A binder at this site on the PTS system fructose subfamily IIA component from Chloroflexota faces a chemically mixed surface. Nonpolar side chains lie among glutamates, threonines and exposed loop backbone, so covering the one kind of group risks stripping water from the other.

The target sequence is: MIGIVLVSHGALAEGLKNAAEMIIGPQERLIAIGMPPQADLATLRHEIEAALLQVGDQEGALVLVDILGGSPANIGLHLAKSGTEVICGTNLPMLLEMLTQRENSTLQELASLAVQTAREGVIRLSGQPADEDE

The starting design, a 64-residue minibinder, is: SAENYTPKEQIERAATRKRIPLVKGMIADTEAAIAASGSTIDRRKLKYLLALFKVILRNLKGEL

Predicted structure:
Amino acid sequence: MIGIVLVSHGALAEGLKNAAEMIIGPQERLIAIGMPPQADLATLRHEIEAALLQVGDQEGALVLVDILGGSPANIGLHLAKSGTEVICGTNLPMLLEMLTQRENSTLQELASLAVQTAREGVIRLSGQPADEDE
Amino acid sequence: SAENYTPKEQIERAATRKRIPLVKGMIADTEAAIAASGSTIDRRKLKYLLALFKVILRNLKGEL
Repeated sequence: MIGIVLVSHGALAEGLKNAAEMIIGPQERLIAIGMPPQADLATLRHEIEAALLQVGDQEGALVLVDILGGSPANIGLHLAKSGTEVICGTNLPMLLEMLTQRENSTLQELASLAVQTAREGVIRLSGQPADEDE
Repeated sequence: SAENYTPKEQIERAATRKRIPLVKGMIADTEAAIAASGSTIDRRKLKYLLALFKVILRNLKGEL
């Protein structure tokens, strides 16, 4: 089973984990890390490394970060070459897809699905003009 | 059927049963949004979400 580590500014990672588990139930190998306002970079790096060891196995791990830029993305990218994929711009559709598909997909397939589902899951419901986005 | 499950399993099954109406509602809302959409791109995205929610529902029912 491919492991998942959520990393965010503030409580967003824990909020995403809680929302996903409300819909699909408790999940194994899923850890949320929130960065406090004055996060120490060495502490954050150690937390992410420890979480990767706890959730990861021979099938690898995903690091899902809230937004490009800052410490979460840079630490995740440093770790990417050790059997880890790093995706930024995490939302609830992305997380649900990763949790649902990780038992039936390779790490590379999951990384591609993460990007696709994050984009597909953002929809303007309030009256997008027809055909404008084609 | 309840007599075949431990108390812990009964609690877990009850929690799963509560999630099923939630996901069925998400499916119904997505289907309504597909029907109302005038955008080819938005309908494709909604159908993508619909497929995801249907997999989630199937898995929840499989836990029972």

All structures and changes in binding described here are computed, not measured. Each round makes one or more replacements in the baseline, the best design so far.

In round 1, R19E is predicted to impair binding severely. In the baseline, R19 on the binder's first helix lies against target I24 and G25 and hydrogen-bonds to the backbone of target E21. The variant has no reliable placement on the target. Glutamate is shorter, reverses the charge and cannot donate that bond, any of which could contribute. R19 is kept.

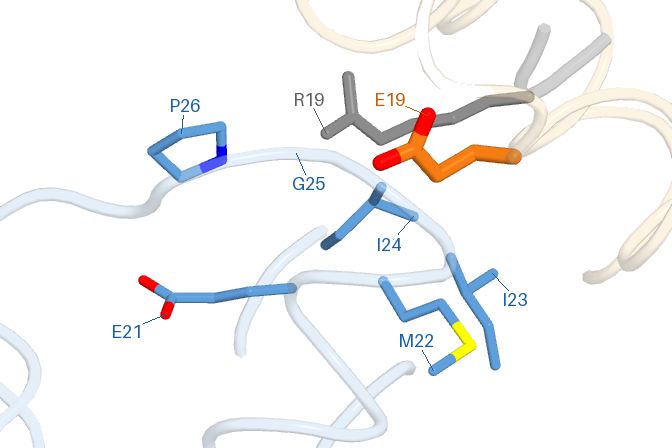
R19E is shown with target E21 through P26, the old side chain in gray, the new one in orange and the target residues in blue. Only one of the repeated predictions is pictured each time, with dashes for its possible hydrogen bonds; the text follows the consensus of the predictions, so the two can differ.

Round 2 assesses the T40S variant, which is expected to bind about as strongly as the baseline. T40, on the binder's second helix, only grazes target D131, and serine likewise brushes target A130 and D131. The lost methyl group seems to matter little at this margin of the interface, and the baseline stands.

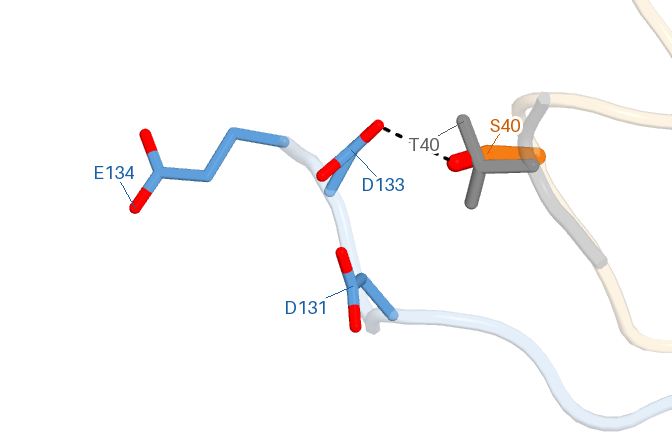
T40S is shown with target D131, D133 and E134.

Upon D29A in round 3, the complex is predicted to form more readily. Neither aspartate nor alanine at this first-helix position keeps a contact with the target, although the backbone of binder T40 gains a hydrogen bond to target D131. Alanine favors helices more than aspartate does and may steady the binder's fold, but the local contacts do not explain the gain. D29A enters the baseline.

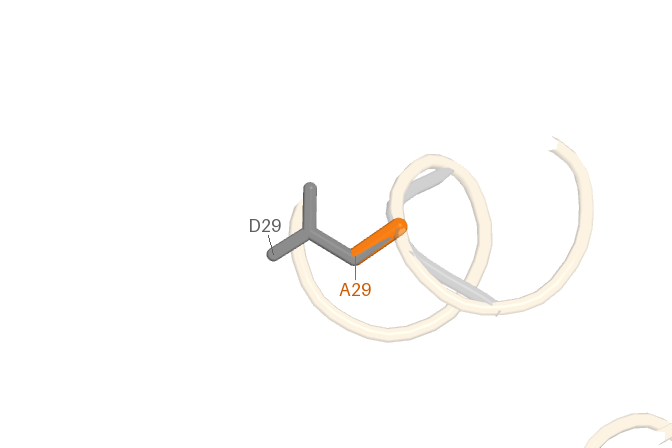
D29A is shown, with no target residue near enough to be drawn.

In round 4, L49Y is predicted to weaken binding. L49, on the binder's second helix, rests against target G121 and I123. Tyrosine keeps both, reaches target P93 and hydrogen-bonds to the G121 backbone, while binder I56 picks up target I23. However, binder L22 loses target I23, binder Y48 loses target Q116, and the bond from binder T40 to target D131 disappears. The larger ring seems to gain local contacts at the expense of the wider fit, and leucine stays.

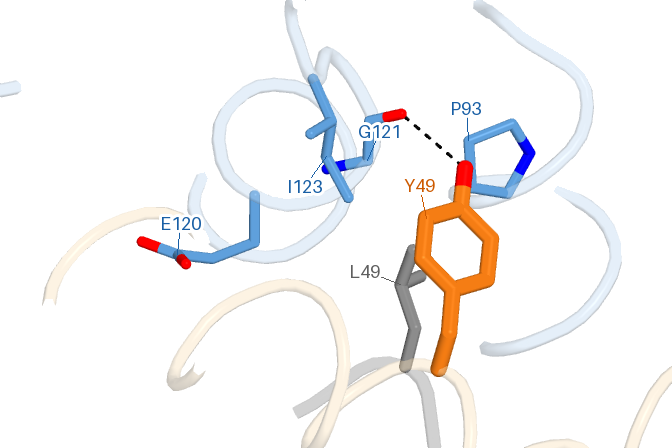
L49Y is shown with target P93, E120, G121 and I123.

The I41Y variant of round 5 is modelled to bind about as well as the baseline. I41, early in the binder's second helix, has only a glancing contact with target D131, and tyrosine finds no lasting partner. A new backbone hydrogen bond between binder G38 and target D131 brings no evident advantage, and the replacement is not adopted.

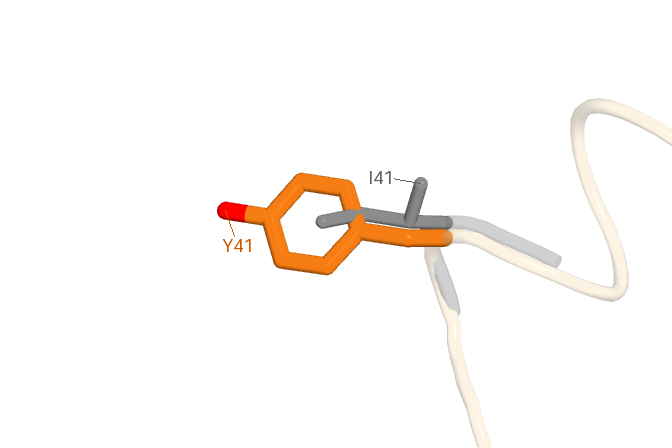
I41Y is shown, with no target residue close enough to appear.

Upon L22A in round 6, the modelled complex forms less readily. L22 on the binder's first helix covers target I23, which alanine no longer holds. Binder R19 also loses its bond to the target E21 backbone, and binder L52 loses target T100. The nonpolar contact of L22 may therefore help seat both helices, and it is retained.

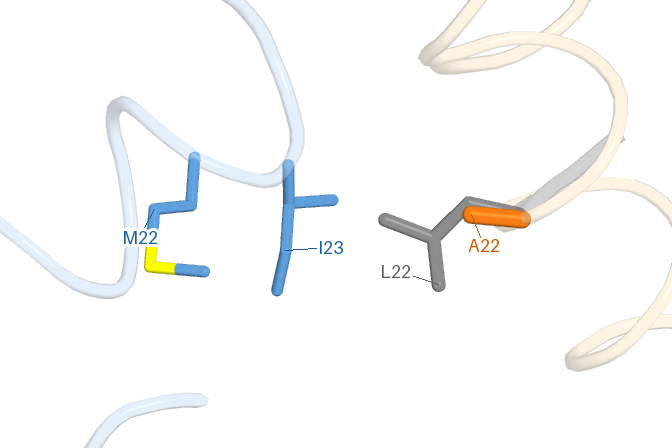
L22A is shown with target M22 and I23.

In round 7, R19Y+Y48L is expected to impair binding greatly. In the baseline, Y48 on the binder's second helix lies across target Q116, T117 and E120 and hydrogen-bonds to T117, while binder R19 engages target E21, I24 and G25. Leucine lacks the ring and hydroxyl of Y48, and tyrosine lacks the charge and flexibility of R19. No dependable complex emerges, and the loss cannot be apportioned between the replacements. Neither is kept.

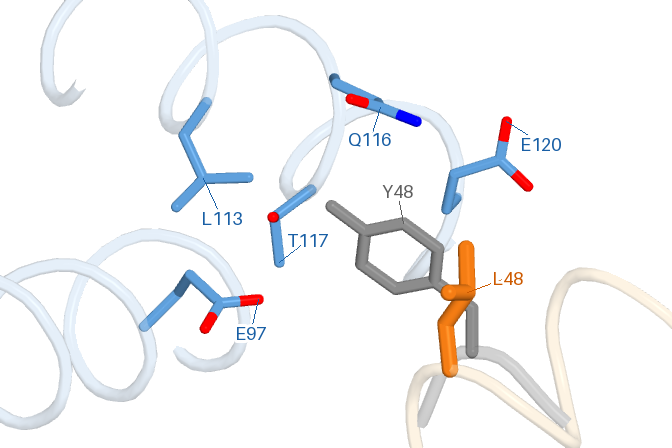
Y48L is shown with target E97, L113, Q116, T117 and E120, with the variant superimposed on the earlier design's pose.

Round 8 assesses R19I+Y48R, and this variant is predicted to bind far less strongly than the baseline. The same contacts are at stake, and again the binding geometry is uncertain. Arginine at binder position 48 could in principle pair with target E97 or E120, but the accompanying isoleucine removes the hydrogen-bonding group at position 19. The effect of Y48R alone is unknown, and the baseline is unchanged.

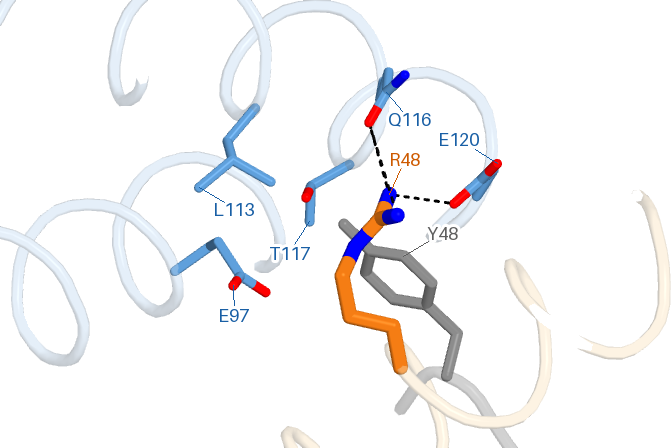
Y48R is shown with target E97, L113, Q116, T117 and E120.

Upon R19V in round 9, the complex is computed to form far less readily. The variant cannot be placed with confidence. Valine introduces no negative charge, so repulsion is not needed for a large loss here. A short, branched side chain presumably can neither extend along target I24 and G25 nor supply arginine's polar tip. R19 remains.

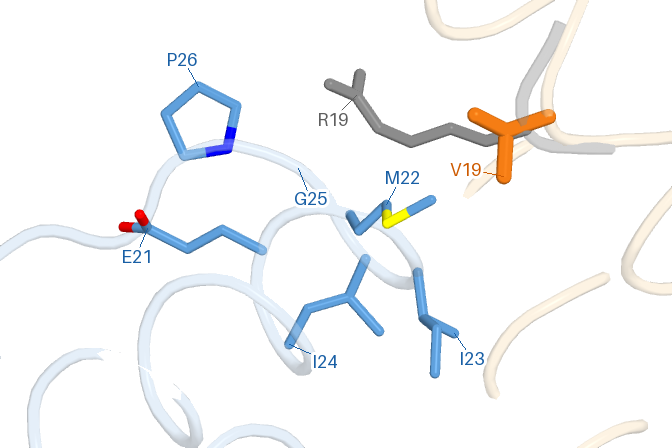
R19V is shown with target E21 through P26, with the variant overlaid on the earlier design's pose.

In round 10, L52A is predicted to weaken binding sharply. L52, on the binder's second helix, sits against the target helix bearing L96, E97 and T100. With alanine, no well-defined bound arrangement is found. The truncation likely removes nonpolar bulk from the middle of the interface, and it is discarded.

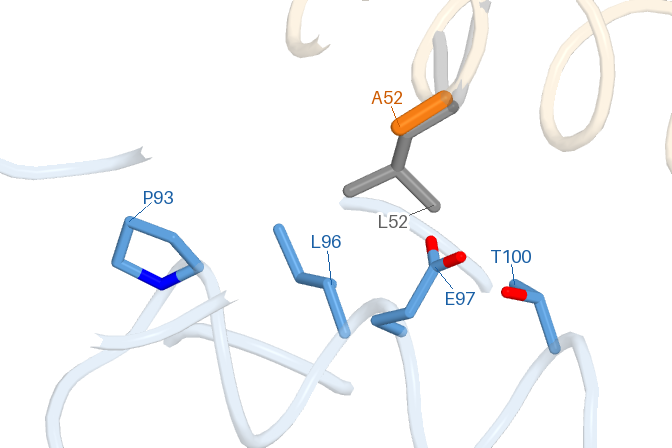
L52A is shown with target P93, L96, E97 and T100.

The D42F variant of round 11 is expected to bind about as strongly as the baseline. D42, near the start of the binder's second helix, touches target I123, and phenylalanine extends this to target L125 and Q128. Covering more of this loop with nonpolar surface apparently adds little, so the baseline keeps D42.

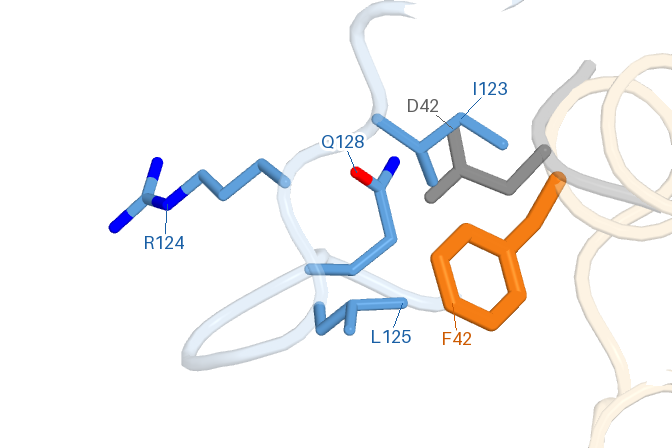
D42F is shown with target I123, R124, L125 and Q128.

Upon L52P in round 12, the complex is predicted to form much less readily. The leucine's contacts with target L96, E97 and T100 give way to an uncertain placement of the whole binder. Proline may distort the second helix, although the alanine result suggests that losing the leucine side chain is damaging enough. L52 is kept.

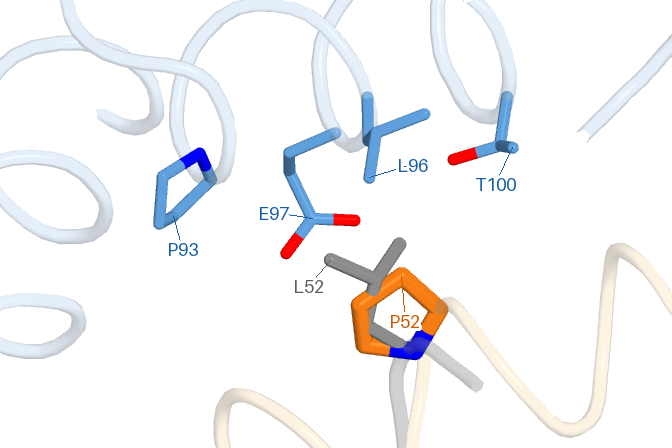
L52P is shown with target P93, L96, E97 and T100.

In round 13, P21V+G38R is predicted to improve binding. Position 21, in the binder's first helix, has no persistent target contact as either residue. In the binder's loop, G38 skims target D131, whereas arginine skims target P129 and A130. Binder R19 also gains contact with target I23. Removing a proline may regularize the helix, and arginine may suit the target's acidic tail, but neither replacement is tested alone. Both join the baseline.

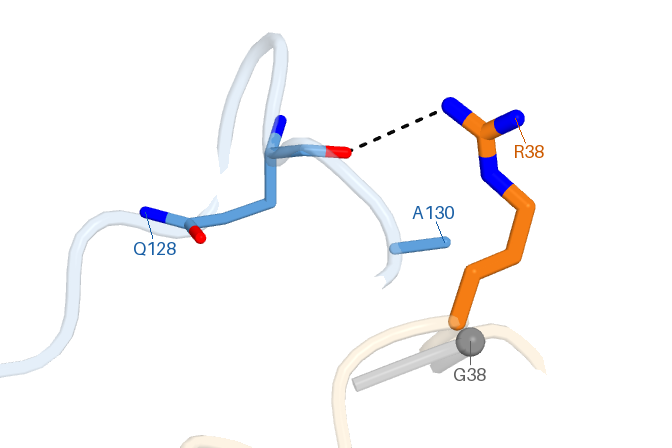
G38R is shown with target Q128 and A130.

Round 14 assesses the M26S variant, which is computed to bind less strongly than the baseline. M26 on the binder's first helix leans on target I23, a contact that the small, polar serine gives up. Binder L22, L49 and L52 also lose target I23, G121 and T100, respectively, and a new salt bridge from binder R44 to target E120 does not compensate. Methionine appears to share with L22 the task of covering target I23, and it stays.

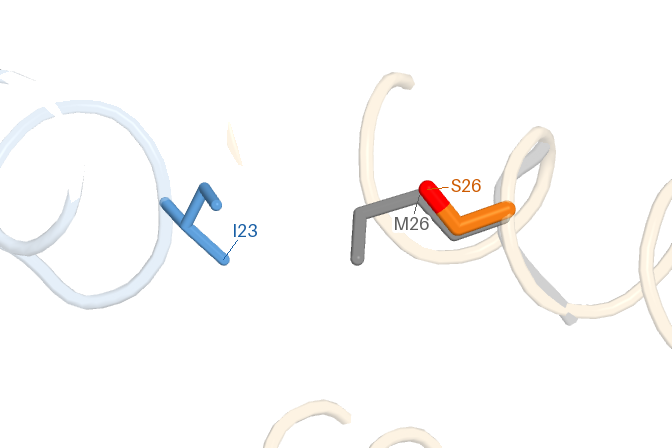
M26S is shown with target I23.

Upon Y48Q+I56V in round 15, the predicted complex forms less readily. Binder Y48 hydrogen-bonds to target E97 and T117 in this baseline and spans target Q116, T117 and E120, whereas glutamine only brushes Q116 and E120. Further along the second helix, binder I56 bridges target I24 and L96, but valine reaches only I24. Binder K45 loses its bond to the target V122 backbone, and binder L49 and V55 lose target G121 and T100, respectively. Either smaller side chain could loosen the helix's fit, and neither is carried forward.

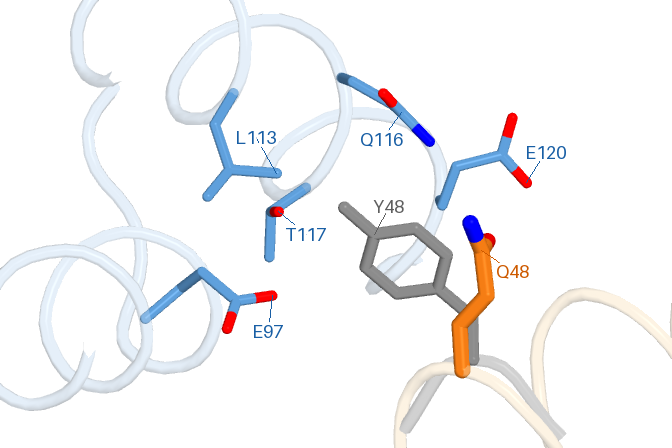
Y48Q is shown with target E97, L113, Q116, T117 and E120.

In round 16, D42R is expected to strengthen binding. Binder D42 at this stage contacts target I123 and Q128, while arginine instead hydrogen-bonds to the backbone of target R124. Binder R44 gains a salt bridge to target E120, and binder L49 reaches target P93. Since phenylalanine also removes the negative charge without a clear benefit, the gain plausibly comes from arginine's long reach as a donor or from its positive charge. D42R enters the baseline.

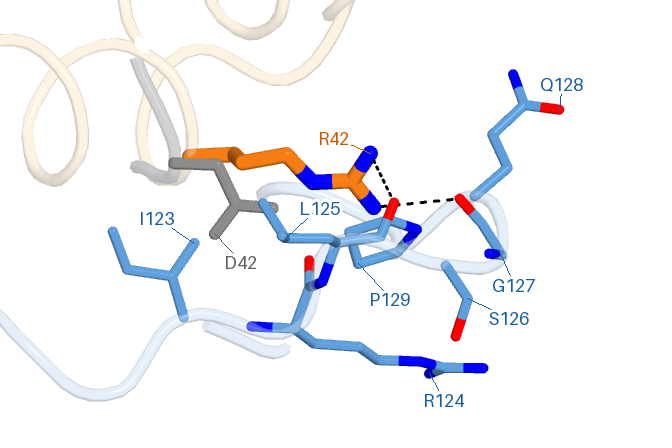
D42R is shown with target I123 through P129.

The T40S+L49G variant of round 17 is modelled to bind less strongly than the baseline. Binder T40 has no regular partner here, and serine merely grazes target D131. Glycine forfeits the contacts of binder L49 with target P93, G121 and I123, and it also favors helices poorly. Because T40S alone is about neutral in the starting design, L49G is the likelier cause. The pair is dropped.

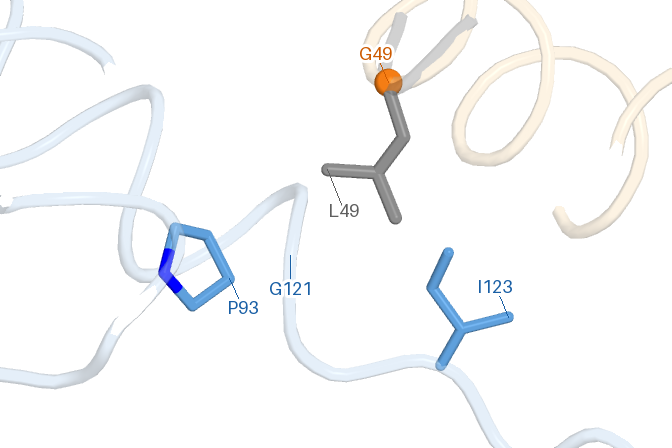
L49G is shown with target P93, G121 and I123.

Upon R19Q in round 18, the complex is predicted to form far less readily. Binder R19 lies along target I23, I24 and G25, of which glutamine retains only I23. Binder I41 and L49 also lose target E134 and P93, respectively. R19 shows no hydrogen bond to target E21 in this baseline, which suggests that its length and charge matter beyond that bond. Arginine is retained.

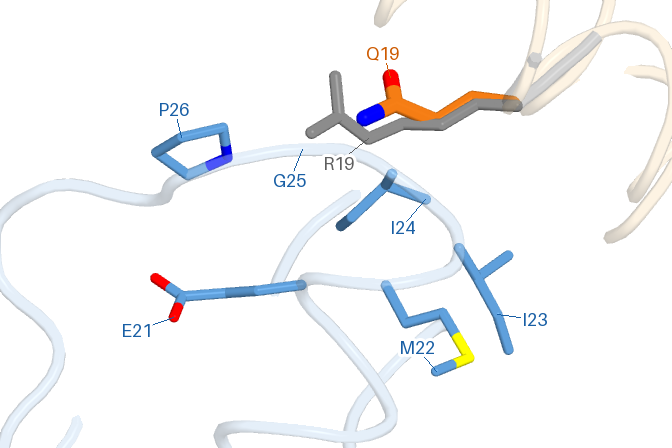
R19Q is shown with target E21 through P26.

The best design of the series carries P21V+D29A+G38R+D42R. Its interface is modelled with confidence, and its predicted binding is far better than that of the starting design.

Its sequence is: SAENYTPKEQIERAATRKRIVLVKGMIAATEAAIAASRSTIRRRKLKYLLALFKVILRNLKGEL

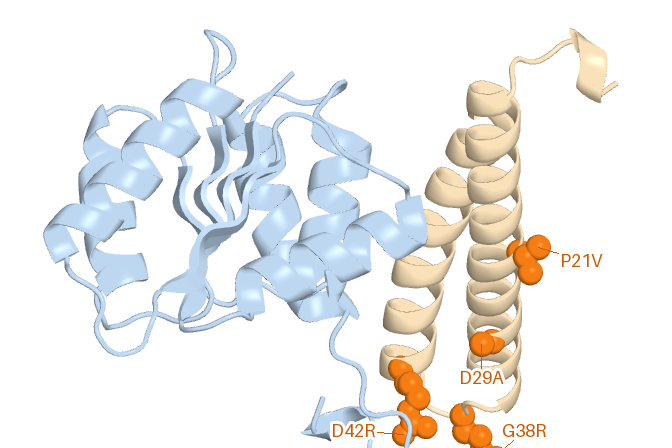
The whole final complex is shown with the target in pale blue, the binder in pale orange and the side chains of P21V+D29A+G38R+D42R as orange spheres.

The predictions favor a binder that covers the target's nonpolar patches with closely sized side chains and borders them with long, basic ones. On the binder's first helix, they call for arginine at position 19, along target I23 to G25, and for nonpolar L22 and M26 over target I23. On the second helix, they favor leucine at 52 against target L96 and E97, and leucine at 49 against target P93, G121 and I123. Binder Y48, bonded to target T117, and binder I56, between target I24 and L96, seem worth preserving, though they are only altered alongside other positions. Arginine is preferred at binder position 42, where it reaches the target R124 backbone. Nearby, binder R44 pairs with target E120 and binder K45 bonds to the target V122 backbone, but neither is varied.

Outside the main contacts, the predictions favor binder A29 and the combination of V21 with R38, and they are indifferent to the replacements tried at 40 and 41. They argue against giving up R19, shrinking the side chains at 22, 26, 49 or 52, crowding position 49 with tyrosine, and placing proline at 52.